Biochemist: A lone tyrosine is the only aromatic residue at this site on a bacterial phage gp6-like head-tail connector protein. We have that target and a 94-residue helical minibinder.

Target: MSIITLSARKAYLRELTTDLDPPLTVALESASAEVRHFLGFDPETEFGSSDIPSDLAMAAMLLAQVHADAGDPVQNEARRVAAQRLLLPYRTNTGIGGA

Starting binder: MSEAEILRAIREASGPKEVQALIMEGMMRSGTVPLPAALRVFIITMRYDRRMRAARSEEEREEAERRYVRRMKEFYEEFLREMRRRERRRRRRR

Predicted complex (target, then binder):
Amino acid sequence: MSIITLSARKAYLRELTTDLDPPLTVALESASAEVRHFLGFDPETEFGSSDIPSDLAMAAMLLAQVHADAGDPVQNEARRVAAQRLLLPYRTNTGIGGA
Amino acid sequence: MSEAEILRAIREASGPKEVQALIMEGMMRSGTVPLPAALRVFIITMRYDRRMRAARSEEEREEAERRYVRRMKEFYEEFLREMRRRERRRRRRR
Repeated sequence: MSIITLSARKAYLRELTTDLDPPLTVALESASAEVRHFLGFDPETEFGSSDIPSDLAMAAMLLAQVHADAGDPVQNEARRVAAQRLLLPYRTNTGIGGA
Repeated sequence: MSEAEILRAIREASGPKEVQALIMEGMMRSGTVPLPAALRVFIITMRYDRRMRAARSEEEREEAERRYVRRMKEFYEEFLREMRRRERRRRRRR
């Protein structure tokens, strides 16, 4: 990663964190960890942050809402199920996502 | 729905649930998105949720809803401009 790319990424991340308070930051970190655990790899590392497959980005947003406690239990269960369905084709051990 | 039909529907949408569903569909049709775009949608949505929870009157609820719809429409216009710039770069091979 070039120094210019790293500097731009750090500036962007700082801007996002000034828009987020600690609960939303934790929600995003928890969602990211859940995605990594489900997939067996880190999608940002594999695909880069500029061209993330829309399925993975959507799943991450759904899980971030779950971790931010942004709905009732039924709605949050539906979000988690929907997120897992979006992630499933990308798992390295399913034979479907073959990455 | 085509990209043009989705954009028209988004521009005409008046409610938070409708605009959210249409924007999600438009982003899914892109195939890939920049991670910052997804984070922006999350942030806009969580700010809306907080405003609705804090609202003490129907007027405040309606204002929160109008703000969300406006911010999401502004986001999607910016998102499409960025996606079109990326498509033009891919087609500059001549």

Structural biologist: All structures and binding effects here are modeled, without experimental testing. Each trial makes substitutions in the template, the best binder so far.

Biochemist: Does binding survive tyrosine in place of Ser30 and isoleucine in place of Val33?

Structural biologist: Yes, it's predicted to improve, and this becomes the template. Both lie in the loop before helix 3. Tyr30 hydrogen-bonds to target Ser54 through backbone, though neighboring bonds to that serine disappear. Ile33 keeps its backbone bond with target Ile52 and reaches target Ala57. Either could be responsible.

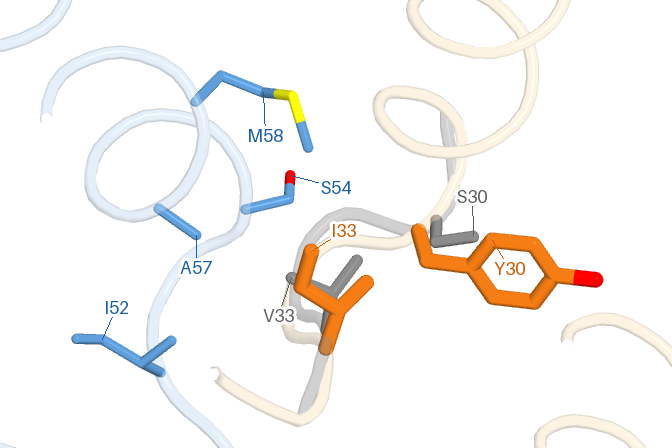
Tyr30 and Ile33 near target Ile52, Ser54 and Ala57, with old side chains gray, new ones orange and target residues blue. Here and below, any dashes link polar atoms that lie close in one sampled model; the text goes by what most predictions agree on, which may be fewer bonds.

Biochemist: Would histidine in place of Thr32 be preferred?

Structural biologist: No, neither is predicted to bind better, so the template stays. Both loop residues rest against target Asp51, Ile52 and Pro53, and binder Arg86 loses its salt bridge to Asp51 without evident cost.

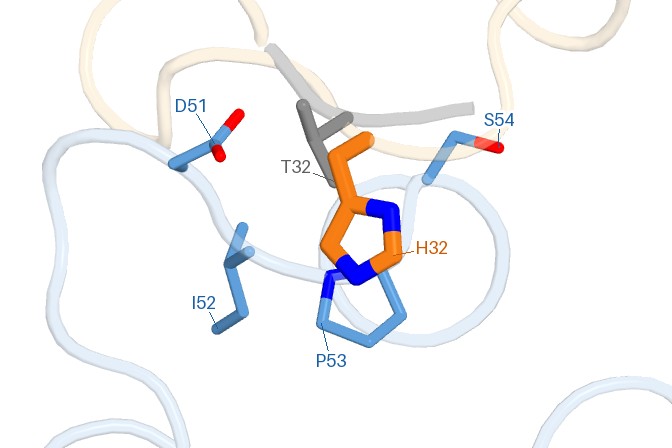
Histidine in place of Thr32, beside target Asp51, Ile52 and Pro53.

Biochemist: What's the effect of phenylalanine in place of Tyr30, tyrosine in place of Gly31, valine in place of Leu35 and methionine in place of Glu78?

Structural biologist: Negative, strongly, with no reliable complex predicted. In the template, Gly31 and Leu35 make backbone bonds with target Ser54 and Ser49. Bulkier or branched side chains might distort that stretch, but no substitution is isolated.

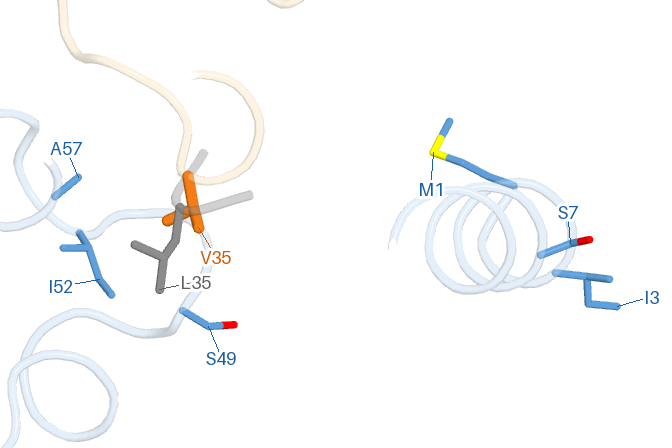
Valine in place of Leu35, near target Ser49, Ile52 and Ala57.

Biochemist: Does binding withstand histidine in place of Met27, tyrosine in place of Arg40, valine in place of Arg47 and proline in place of Glu82?

Structural biologist: No, predicted binding falls sharply, leaving no trustworthy arrangement. The template's Met27 contacts target Met58, Arg40 pairs with target Glu15, and Arg47 touches target Leu16. Proline could also disrupt the binder's helix 4.

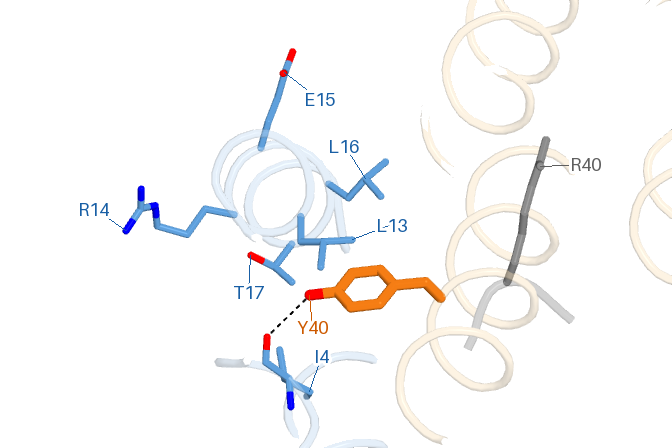
Tyrosine in place of Arg40, near target Glu15 and Leu16.

Biochemist: Would glycine in place of Pro34 and phenylalanine in place of Leu39 beat the template?

Structural biologist: No, the template is expected to bind better. On helix 3, Phe39 trades target Ser7 for Leu13, Leu16, Leu28 and Ala60, but binder Met27 loses target Met58. The ring may wedge the partners apart, or glycine may loosen the loop.

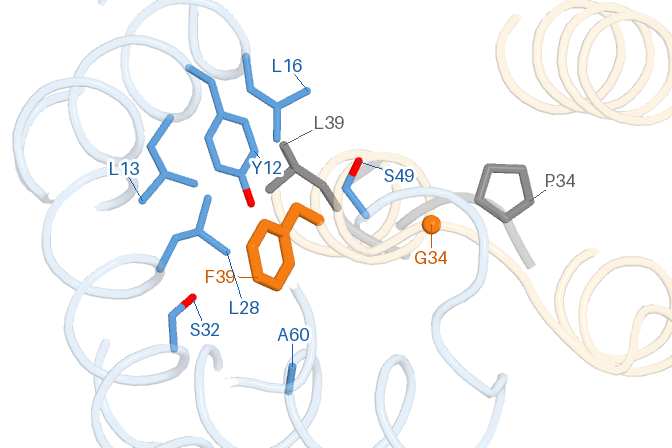
Phe39 and Gly34, with target Leu13, Leu16, Leu28 and Ser49.

Biochemist: And the effect of leucine in place of Ile33 with glutamate in place of Arg40?

Structural biologist: Negative, in the model. Leu33 preserves isoleucine's contacts, whereas Glu40 loses the salt bridge to target Glu15. Putting an acid near another acid is the likelier problem.

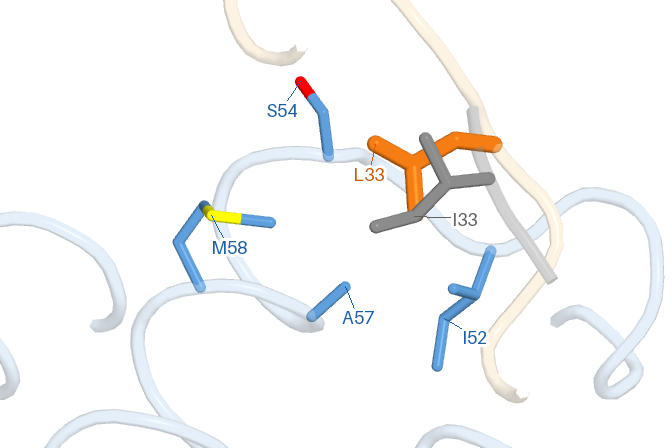
Leucine in place of Ile33, beside target Ile52, Ser54 and Ala57.

Biochemist: Does binding survive asparagine in place of Leu39?

Structural biologist: Yes, predicted binding improves, making this the template. The side chain shifts from target Ser7 to Leu28, and binder Met46 reaches target Ala68, although Arg40 loses its bridge to target Glu15. The contacts don't readily explain the gain; perhaps a smaller residue lets helix 3 settle.

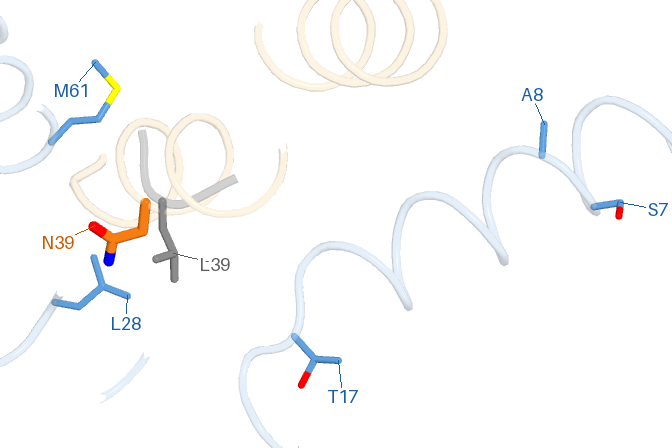
Asparagine in place of Leu39, with target Ser7, Leu28 and Met61.

Biochemist: Would a variant with lysine in place of Arg53, tyrosine in place of Arg71, tryptophan in place of Phe75 and glutamate in place of Arg81 be preferred?

Structural biologist: Yes, it's predicted to bind better, and all four carry forward. Lys53, on helix 3, forms a salt bridge with target Asp69. On helix 4, Tyr71 gives up a bridge to target Glu15 but joins Trp75 against target Tyr12, that lone tyrosine. Replacing Arg81 removes a positive charge near target Arg9. Aromatic packing and better-matched charges could both contribute.

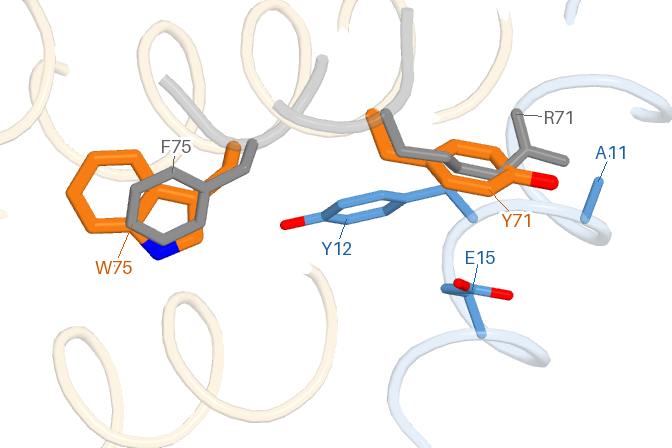
Tyr71 and Trp75, beside target Tyr12 and Glu15.

Biochemist: What's the effect of glutamate in place of Tyr71 and phenylalanine in place of Trp75?

Structural biologist: Negative, by prediction. Glu71 makes no lasting contact, and Phe75 only grazes target Tyr12. That suggests the larger aromatic pair is useful, without separating their contributions.

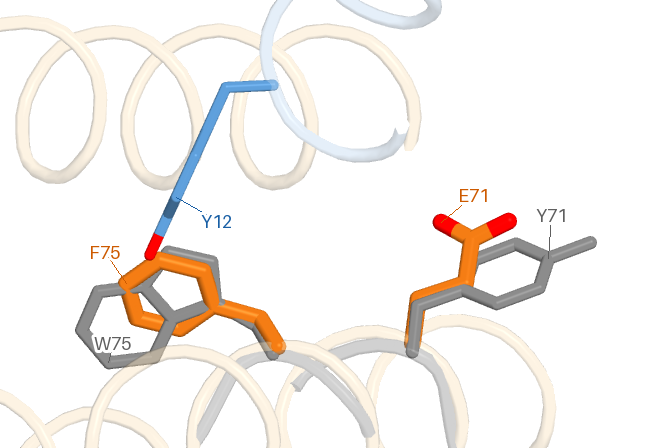
Glu71 and Phe75 near target Tyr12, with the old binder overlaid on the new pose.

Biochemist: Does binding survive alanine in place of Gly31, threonine in place of Phe42, glycine in place of Arg47 and glutamate in place of Arg51?

Structural biologist: No, modeled binding weakens greatly and the binder shifts. Ala31 keeps its backbone bond, but helix 3 loses much of its grip. Phe42 fills a largely nonpolar patch around target Leu24, Leu28 and Ala64, which threonine scarcely reaches. The arginines' salt bridges, from 47 to target Asp21 and from 51 to target Glu15, also vanish.

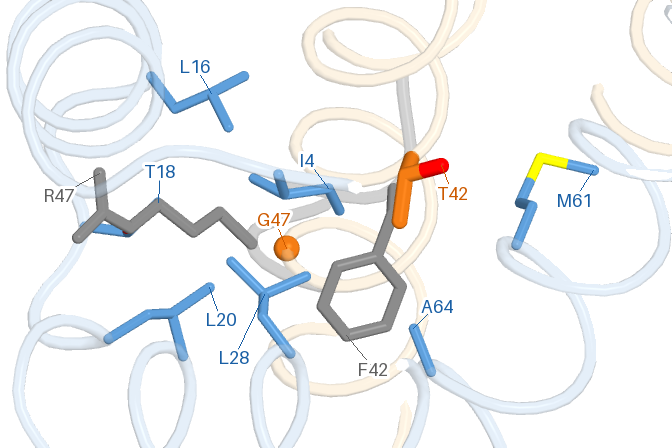
Thr42 and Gly47, with target Leu16, Leu28, Met61 and Ala64.

Biochemist: Would threonine in place of Ile44 and glutamine in place of Glu74 be preferred?

Structural biologist: No, the prediction favors the template. Thr44 loses isoleucine's hydrophobic contact with target Leu16. Gln74 loses both the salt bridge to target Arg9 and the contact with target Tyr12. Either loss could matter.

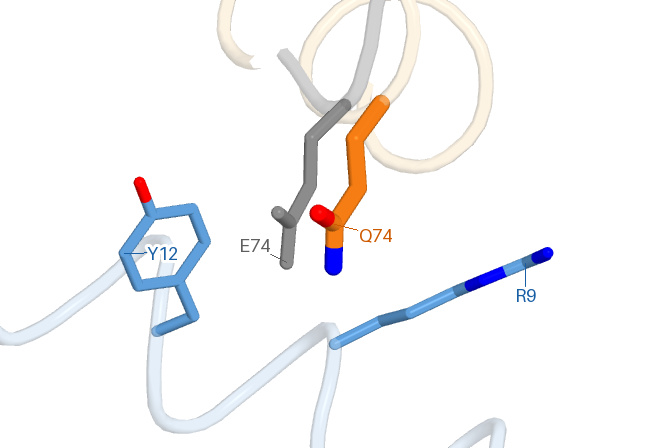
Glutamine in place of Glu74 near target Arg9 and Tyr12, with the old binder overlaid on the new pose.

Biochemist: What's the effect of tyrosine in place of Met24, histidine in place of Met28, lysine in place of Tyr71 and tryptophan in place of Glu74?

Structural biologist: Strongly negative, as modeled. On helix 2, Tyr24 loses target Met61, and His28 swaps packing around target Met58 for a hydrogen bond to target Asp55. Rigid rings may fit there less well than flexible methionines. Lys71 and Trp74 still touch target Tyr12, but position 74 no longer pairs with target Arg9.

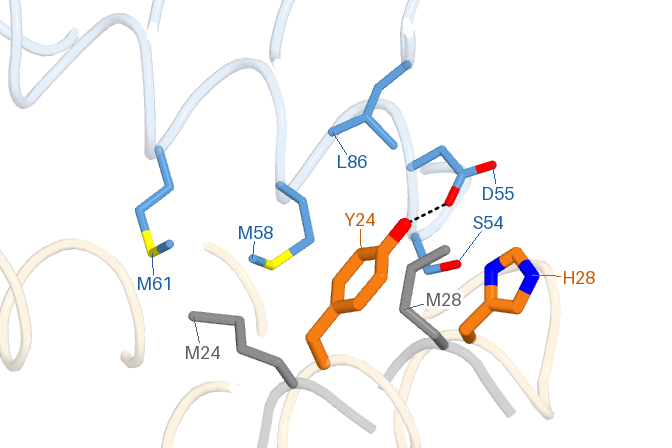
Tyr24 and His28, with target Asp55, Met58 and Met61.

Biochemist: Does binding survive valine in place of Met24 and valine in place of Ile43?

Structural biologist: Yes, it's predicted to be about the same, and the template stays. Val24 retains target Met58 while losing Met61, and Val43 retains target Leu16 and Thr18. Smaller hydrophobic residues seem sufficient here.

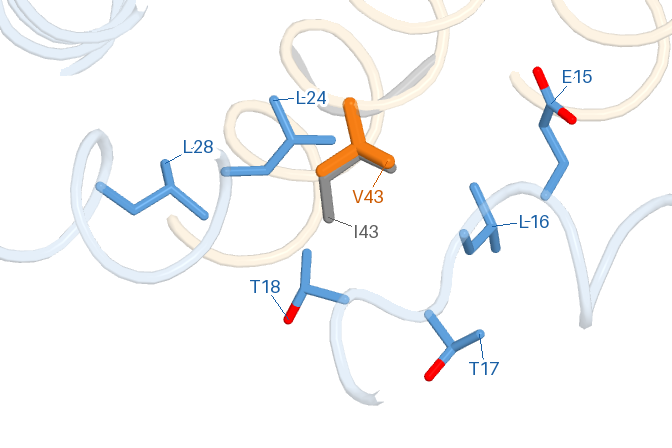
Valine in place of Ile43, near target Leu16 and Thr18.

Biochemist: Would glycine in place of Met27 and arginine in place of Glu78 be preferred?

Structural biologist: No, the template is expected to bind far better. Gly27 loses target Met61 and may destabilize helix 2. Glu78 pairs with target Arg9 and hydrogen-bonds to target Tyr12; arginine does neither and could repel Arg9.

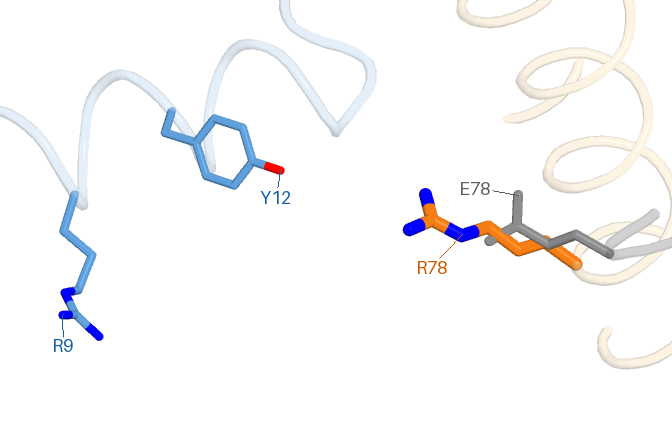
Arginine in place of Glu78, near target Arg9 and Tyr12.

Biochemist: And the effect of valine in place of Ile33 with aspartate in place of Glu74?

Structural biologist: Neutral, by prediction, so neither is kept. Val33 loses target Ala57 but retains its backbone bond. Asp74 still touches target Tyr12 without bridging to Arg9. Both lost contacts therefore look dispensable, though the retained negative charge may matter.

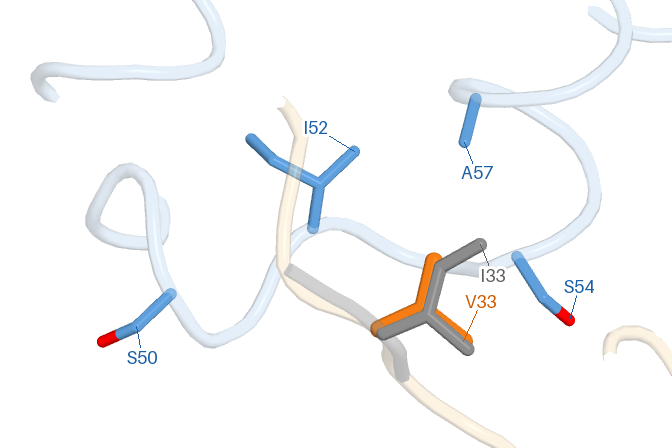
Valine in place of Ile33, beside target Ile52, Ser54 and Ala57.

Biochemist: Does binding withstand phenylalanine in place of Pro34, glutamate in place of Ala38, threonine in place of Phe42 and glutamine in place of Arg50?

Structural biologist: No, predicted binding drops steeply, with no dependable placement. Glu38 would put a charge against target Met61, Thr42 removes the anchoring ring, and Gln50 cannot form arginine's salt bridge to target Asp21. Their shares are unknown.

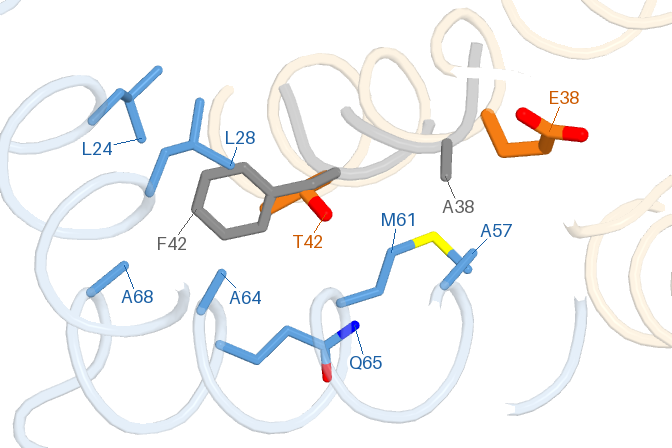
Thr42 and Glu38 near target Leu28, Met61 and Ala64, with the variant overlaid on the earlier design's pose.

Biochemist: Would glutamine in place of Pro34, methionine in place of Leu35, arginine in place of Lys53 and asparagine in place of Tyr71 be preferred?

Structural biologist: No, modeled binding is weaker. Gln34 and Met35 keep their predecessors' contacts. However, Arg53 loses the salt bridge to target Asp69 and Asn71 loses target Tyr12, which makes them likelier causes.

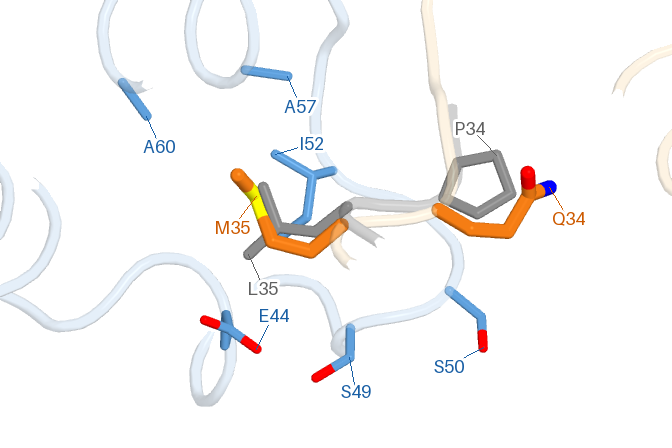
Met35 and Gln34, with target Glu44, Ser49, Ser50 and Ile52.

Biochemist: What's the effect of leucine in place of Ala38 and glutamine in place of Arg47?

Structural biologist: Strongly negative, the model says. Arg47 hydrogen-bonds to the backbone of target Glu15 and Thr17 and pairs with target Asp21; shorter, neutral glutamine only brushes target Asp19. Leu38 adds target Ala57 but may crowd the interface, since binder Met27 loses target Met61.

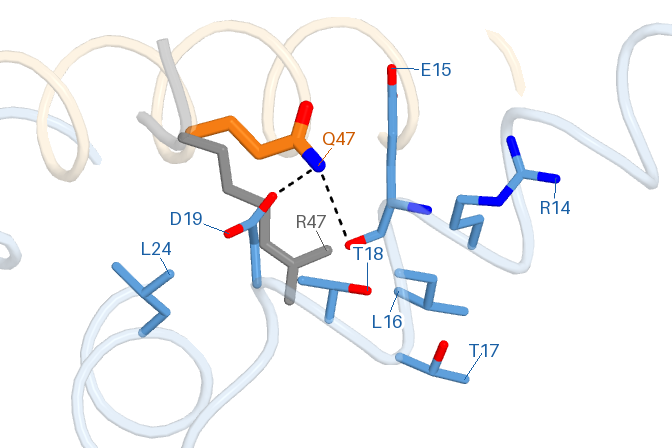
Glutamine in place of Arg47, near target Glu15, Thr17 and Asp19.

Biochemist: Does binding survive proline in place of Leu35 and arginine in place of Ile44?

Structural biologist: No, it's predicted to weaken greatly. Proline has no amide hydrogen, which plausibly explains the lost backbone bond with target Ser49. Arg44 gives up target Leu16 and hardly engages the nearby acids.

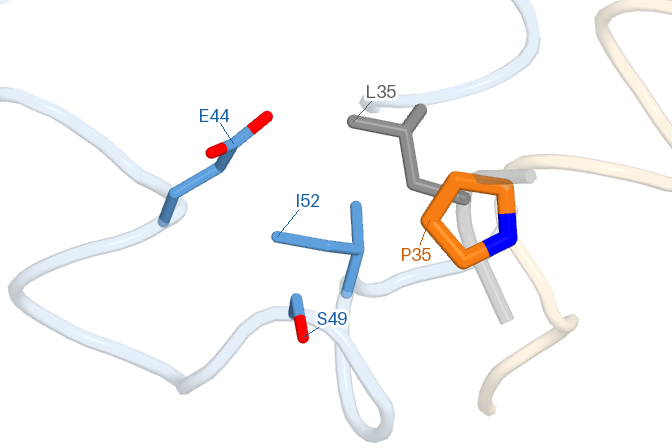
Proline in place of Leu35, with target Glu44, Ser49 and Ile52.

Biochemist: Which design comes out best?

Structural biologist: The template carrying Tyr30, Ile33, Asn39, Lys53, Tyr71, Trp75 and Glu81. It's predicted to bind far better than the starting binder, with a confidently modeled interface.

Final binder: MSEAEILRAIREASGPKEVQALIMEGMMRYGTIPLPAANRVFIITMRYDRRMKAARSEEEREEAERRYVRYMKEWYEEFLEEMRRRERRRRRRR

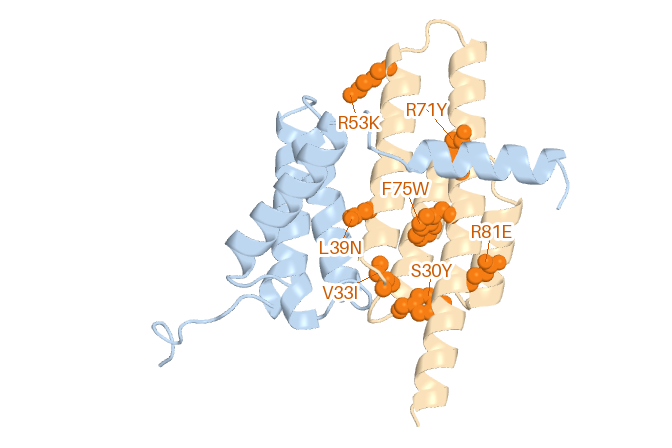
The final complex, target pale blue and binder pale orange, with side chains that differ from the start as orange spheres.

Biochemist: What does this target want from a binder?

Structural biologist: The predictions favor backbone pairing from binder positions 31, 33 and 35 to target Ser54, Ile52 and Ser49. They favor nonpolar, non-aromatic residues at 24, 27 and 28 against target Met58 and Met61, small residues at 38 and 39, phenylalanine at 42 by target Leu24 and Leu28, and hydrophobic residues at 43 and 44 against target Leu16.

Around that core, they favor arginines at 47, 50 and 51 and lysine at 53 for target Glu15, Asp21 and Asp69. Large aromatics at 71 and 75 suit target Tyr12, and acids at 74 and 78 suit target Arg9.

They disfavor proline at 35, bulk at 38 or 39, shrinking 42 or 47, and reversing the charge at 40 or 78. Most of these preferences come from combined substitutions, so they remain inferences; only the predicted gain from Asn39 is isolated.